The target is an outer membrane beta-barrel protein from Acinetobacter.

Target sequence: MLNNTLKLGLLVAAVAASSSVFADNHTFSLGYAQTEVEGFTDLKGINAQYRYEWDSPFSLLASVSYMERKVTMVDAPDEIYKTKVDYTSFLLGPAYRFNNVVSAYALVGVAKIDSKDDEYDDVGFVGSESNSATELAYGAGVIVNPIQNLSINVGYEGSKLTSKNSDKQAFNGFNVGVGYRF

Starting minibinder sequence: DDNEELTAAFISGLKAMGLSPPQIAEAASLFSMFLSYIADDDYYYYYDETEEQKEERKKMEEEEEKNAAAAISVLISLLLVIQQAMKEKAQ

Every structure and binding outcome here comes from computational prediction, and none from measurement.

With the starting design as the reference, what does D2Y/G13L/F34V/D40R do? Binder D2 hydrogen-bonds to target N3, G13 grazes target A14, and F34 lies against target G31, Y32 and I46. Binder D40 sits near target E68, forms a salt bridge with R69 and hydrogen-bonds to the K70 backbone.

The variant is predicted to bind far worse and cannot be placed reliably. A smaller side chain at 34 and a positive charge facing target R69 are both plausible causes.

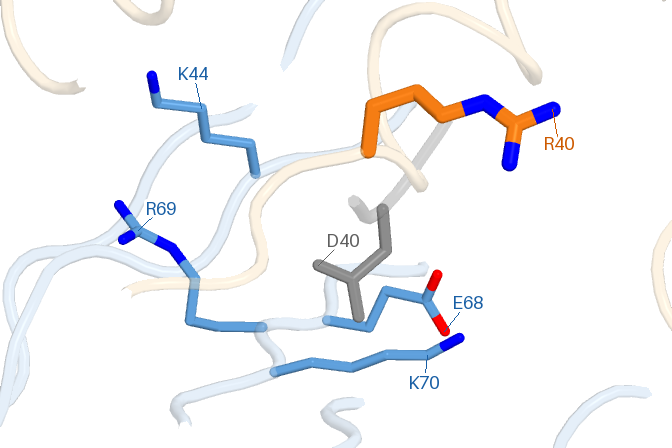
D40R is shown with the old side chain in gray, the new one in orange, and target K44, E68, R69 and K70 in blue. Here and below, any dashes link polar atoms that lie close in one sampled model; the description keeps to bonds found in a majority of the models.

How does E5W/Y43E fare? Binder E5 forms a salt bridge with target K7. Y43, in the binder's strand, rests on target T41 and V71 and pairs its backbone with K70 and T72.

The modelled interaction gets much weaker, with no dependable pose. Tryptophan cannot keep the salt bridge, and glutamate is a poor substitute for a ring lying on valine, so either mutation could be responsible.

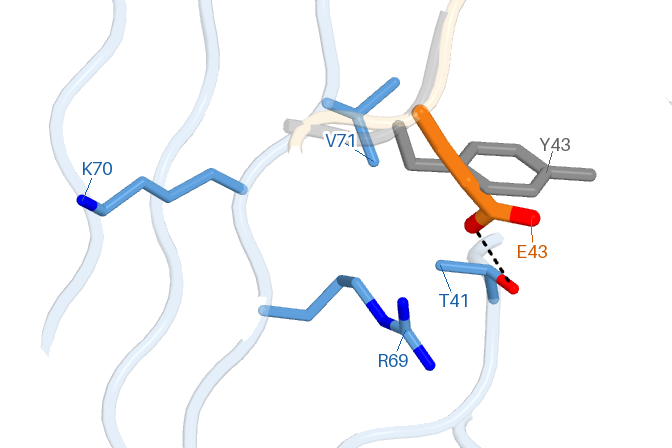
Y43E appears beside target T41, R69, K70 and V71.

What about Q83T alone? Q83, in the binder's third helix, lies against target L150 and Y180.

This mutation is predicted to weaken binding. Threonine keeps those partners, but binder I72 loses target V176 and binder L79 loses target Y180. The shorter, branched side chain may alter how the helix settles on the barrel.

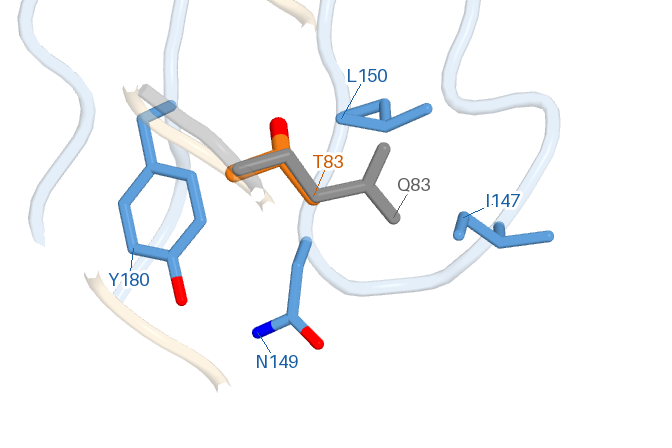
Q83T is drawn with target I147, N149, L150 and Y180.

Which way does I38L/E64D/V74L/Q83L go? Binder I38 touches target Y32, G45 and I46, and binder E64 pairs with target R69. Binder V74 has no steady partner, while Q83 meets target L150 and Y180.

The set is computed to be unfavorable. D64 bridges to target K44 as well as R69, and binder I72 gains target Y32, but L38 loses target I46 and L83 loses target L150. Binder F34, A39 and D40 also give up, respectively, packing with target Y32, a hydrogen bond to K44 and the salt bridge to R69. These scattered losses probably outweigh the gains.

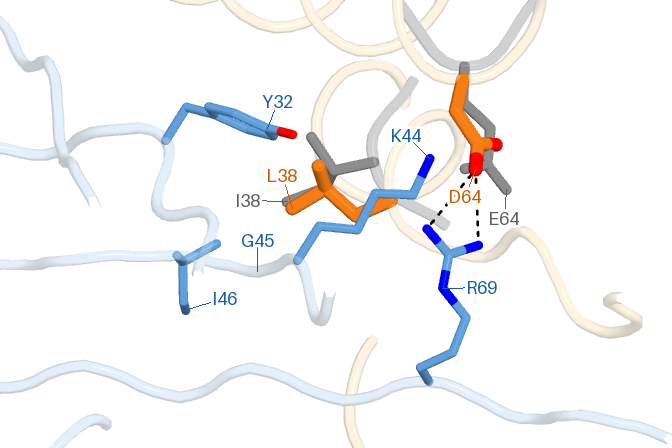
I38L and E64D are shown with target Y32, K44, G45, I46 and R69.

What follows from M17A/E64D/V74A/Q83T? M17, in the binder's first helix, leans on target F182. As before, E64 pairs with target R69, binder V74 has no lasting contact, and Q83 touches target L150 and Y180.

Predicted binding is worse. D64 again reaches target K44 and R69, but A17 only brushes target S18 and T83 keeps only target L150. Binder D2 gains target L2, while I72 loses target V176, as it did with Q83T alone. Reduced nonpolar packing is a likely cost.

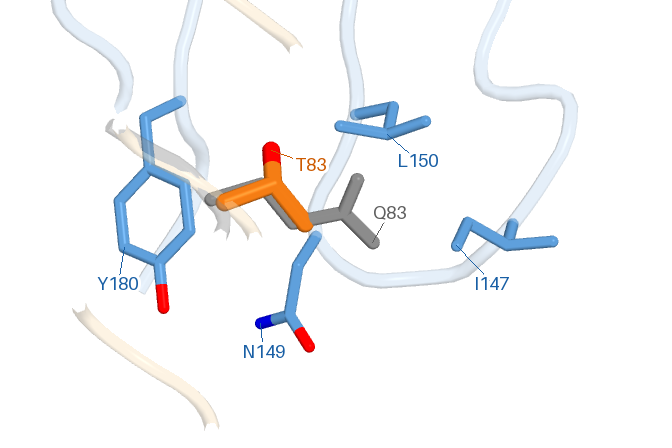
Q83T sits among target I147, N149, L150 and Y180.

What should we expect of D40K/I76Q? Binder D40 engages target R69 and the K70 backbone, though it lies near the like charge of E68. Binder I76 just skims target V178.

The pair is predicted to weaken binding. K40 hardly reaches target R69, neighboring binder A39 loses its hydrogen bond to target K44, and Q76 remains marginal. Despite E68, this target patch is rich in positive side chains and may repel lysine, although I76Q could contribute.

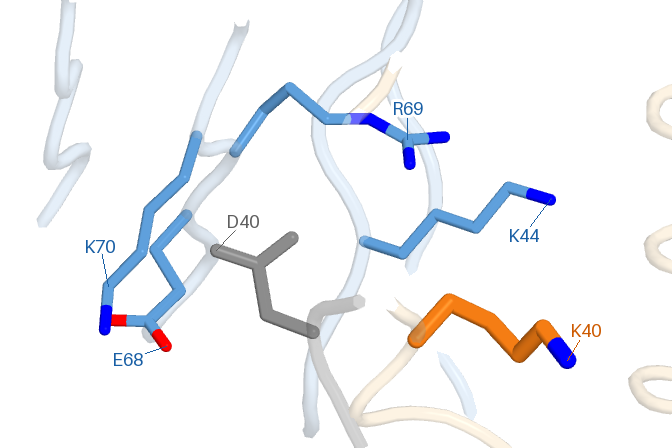
D40K is shown near target K44, E68, R69 and K70.

How does the interface respond to F34V/L75F? Binder F34 covers target G31, Y32 and I46, and binder L75 lies alongside, on target L30 and G31.

The result is computed to be strongly unfavorable, and the binder's placement becomes uncertain. Since glycine has no side chain, packing over target G31 may depend closely on binder shape, and moving bulk from one helix to another need not preserve the fit.

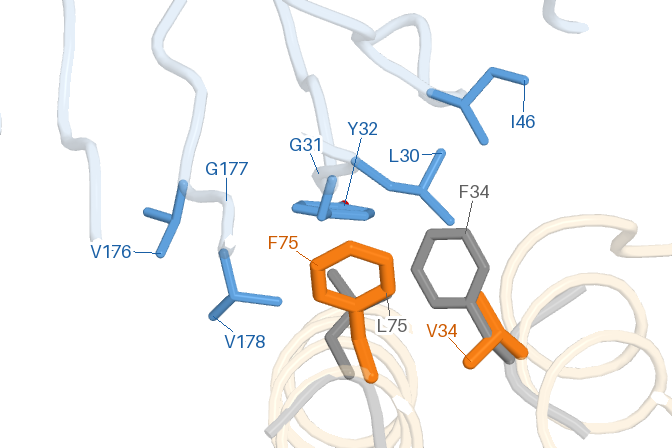
L75F and F34V are overlaid on the reference pose near target L30, G31, Y32, I46 and V178.

What happens with L6V/M17S/A68V/Q83M? Binder L6 lightly touches target L6, L10 and I46. Binder M17 meets target F182, A68 sits against target Y32, and Q83 meets target L150 and Y180.

This variant is predicted to bind much worse, leaving no trustworthy contacts to inspect. Valine may crowd target Y32 where alanine fits, and serine offers less nonpolar surface than methionine, but the trial cannot separate these effects.

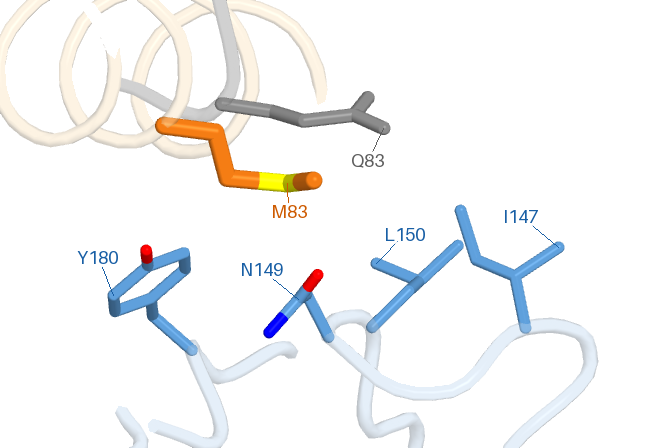
Q83M appears with target I147, N149, L150 and Y180.

And A9E/Q53G/L79G/Q83L? Binder A9 and Q53 have no steady partners. L79 spans target L150, V178, G179 and Y180, sharing L150 and Y180 with binder Q83.

The modelled interaction gets weaker, and no reliable pose emerges. Glycine removes the leucine side chain and tends to loosen helices, which might matter in this combination.

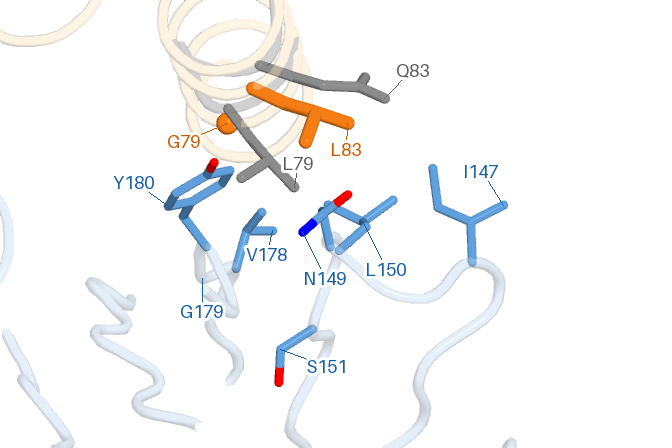
Q83L and L79G are drawn with target residues including L150, V178, G179 and Y180.

Where does D48N/E64D lead? Binder D48 lies in a loop without steady target contact, and E64 forms its salt bridge with target R69.

The pair is predicted to strengthen binding and becomes the reference. D64 bridges to target K44 and R69, binder I72 gains target Y32, and N48 still has no partner. The shorter acid seems to suit the space between these positive side chains. It made the same bridges in the fourth and fifth trials, where other mutations may have masked a benefit, but a contribution from D48N cannot be excluded.

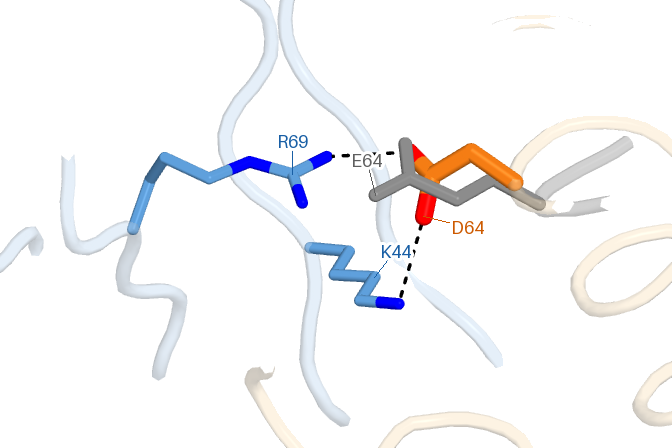
E64D is shown with target K44 and R69.

What does F31S do to this reference? F31, in the binder's second helix, rests against target L30.

The mutation is computed to be unfavorable. Serine makes no lasting target contact. As the only mutation, it suggests that a large nonpolar side chain here usefully covers the target's leucine.

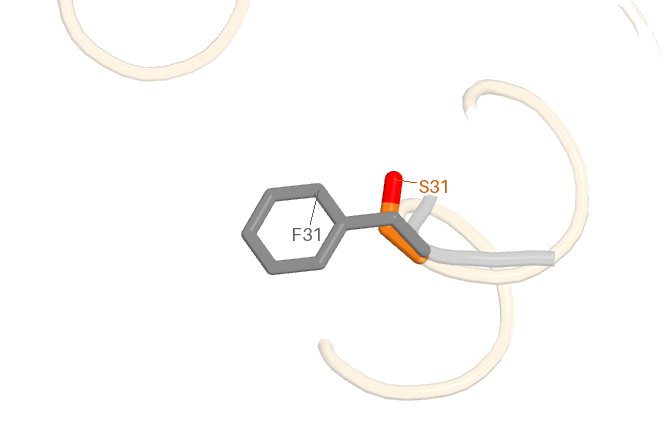
F31S is shown in an overlay, with no target residue near enough to draw.

How about I38W/D40W/L75Y/Q83V? In the reference, I38 touches target Y32 and G45, and D40 lies along target E68 to K70, hydrogen-bonding to the K70 backbone. L75 covers target L30 and G31, and Q83 meets target L150.

Binding is predicted to be far weaker, with no convincing arrangement of the complex. The bulky aromatic rings may not fit where smaller residues lie close to the barrel, though no single mutation can be blamed.

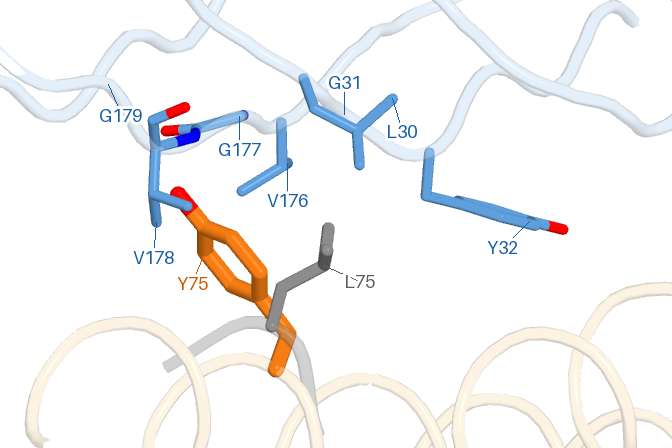
L75Y is overlaid on the reference pose near target L30, G31, Y32 and V176 to G179.

What comes of K89L? Binder K89, near the end of the third helix, has no steady contact with the target.

The variant is predicted to bind better, so K89L joins D48N/E64D in the reference. Leucine has no steady partner either, and the contacts do not explain the gain.

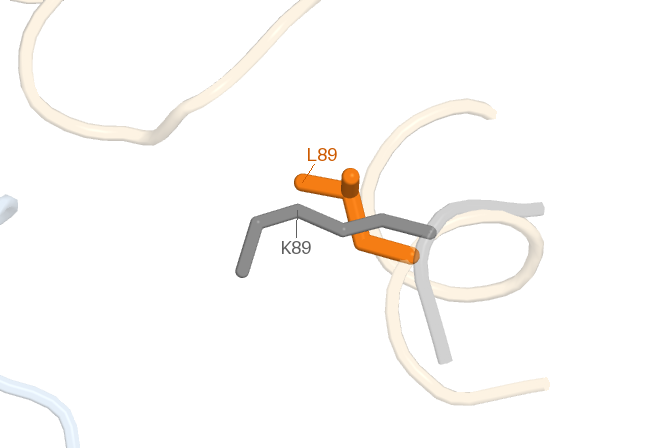
K89L is shown in an overlay, with no target residue within drawing range.

What is the effect of D2E/F10L/I38L/A68S? Binder D2 now touches target L2 and hydrogen-bonds to its backbone, while F10 has no regular partner. I38 lies on target Y32, G45 and I46, and A68 on target Y32.

The modelled interaction gets weaker. S68 adds hydrogen bonds to target Y32 and K44, E2 shifts to target N3, and binder Y45 gains target V71. However, L38 again loses target I46, and binder F34, D40 and I72 lose target G31, the K70 hydrogen bond and V176, respectively. New hydrogen bonds apparently need not repay a disturbed fit.

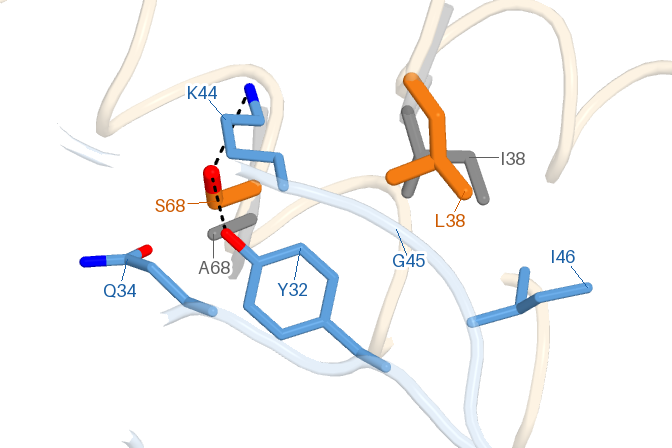
I38L and A68S appear with target Y32, Q34, K44, G45 and I46.

How does Y45I/I76F/L79G/Q83T turn out? Binder Y45 pairs its backbone with target T72 and V74 and leans on M73. I76 grazes target V178, L79 covers target L150, V178 and G179, and Q83 touches target L150.

The set is computed to be favorable and is carried into the reference. I45 keeps the backbone pairing and meets target V71, F76 lies on target I152 and V176, and T83 touches target N149 and Y180. G79 retains only faint contact, and binder M17, F34 and Y47 lose target F182, G31 and M73, respectively. The ring at 76 may make up for the missing leucine, but no mutation is isolated. Q83T alone was predicted to weaken binding, so it either behaves differently here or is offset by the others.

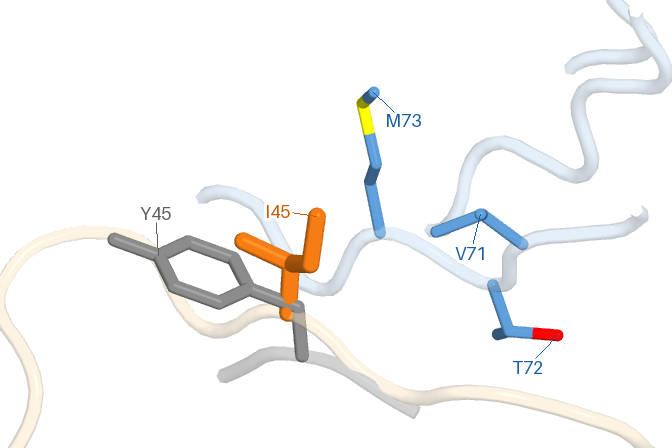
Y45I is drawn beside target V71, T72 and M73.

What does L6F/F34R/Y43R/A68D bring? Binder L6 brushes target I46, F34 covers target Y32 and I46, and A68 adjoins target Y32. Y43 rests on target T41 and V71 and pairs its backbone with T72.

These mutations are predicted to weaken binding greatly, and the pose is unreliable. A likely reason is that they put charges at packing positions, where shedding water is costly without a suitable partner.

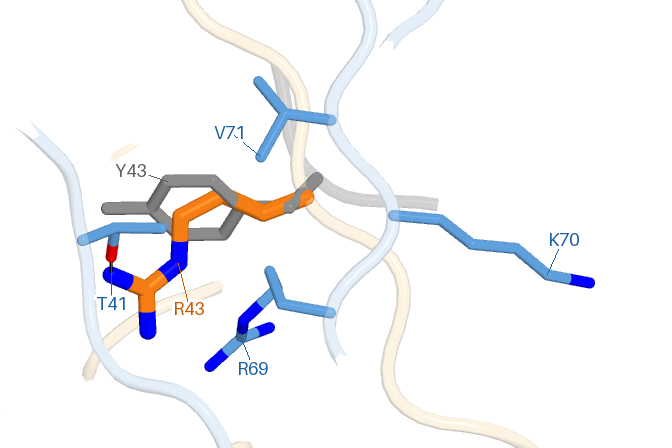
Y43R is shown with target T41, R69, K70 and V71.

The best design overall carries Y45I/D48N/E64D/I76F/L79G/Q83T/K89L. It is predicted to bind far better than the start, with a confidently modelled interface.

Final sequence: DDNEELTAAFISGLKAMGLSPPQIAEAASLFSMFLSYIADDDYYIYYNETEEQKEERKKMEEEDEKNAAAAISVLFSLGLVITQAMKELAQ

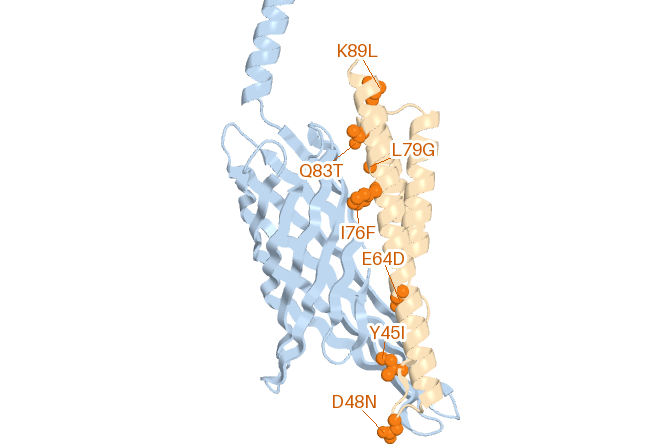
The final complex has the target in pale blue and the binder in pale orange, with side chains that differ from the start as orange spheres.

What, then, does this target want from a binder? The predictions favor well-fitted nonpolar side chains against the barrel's strands. Binder F31, F34 and I38 cover target L30, Y32, G45 and I46, with a small A68 beside Y32. Binder I72, L75 and F76 extend that surface to target I152, V176 and V178, while T83 and M86 reach target Y180. The binder strand from Y43, with aromatic or branched nonpolar side chains, pairs its backbone with target T72 and V74. Short acids at binder 40 and 64 suit the positive patch of target K44, R69 and K70.

The predictions argue against serine at binder 31 and against combinations that shrink 34, reshape 38, enlarge 68 or 75, replace the acid at 40, or put charges at 34, 43 or 68. Glycine at 79 and threonine at 83 are favored only as part of the set that includes I45 and F76. Most of this evidence comes from grouped mutations, so it supports the overall pattern more firmly than any single choice of residue.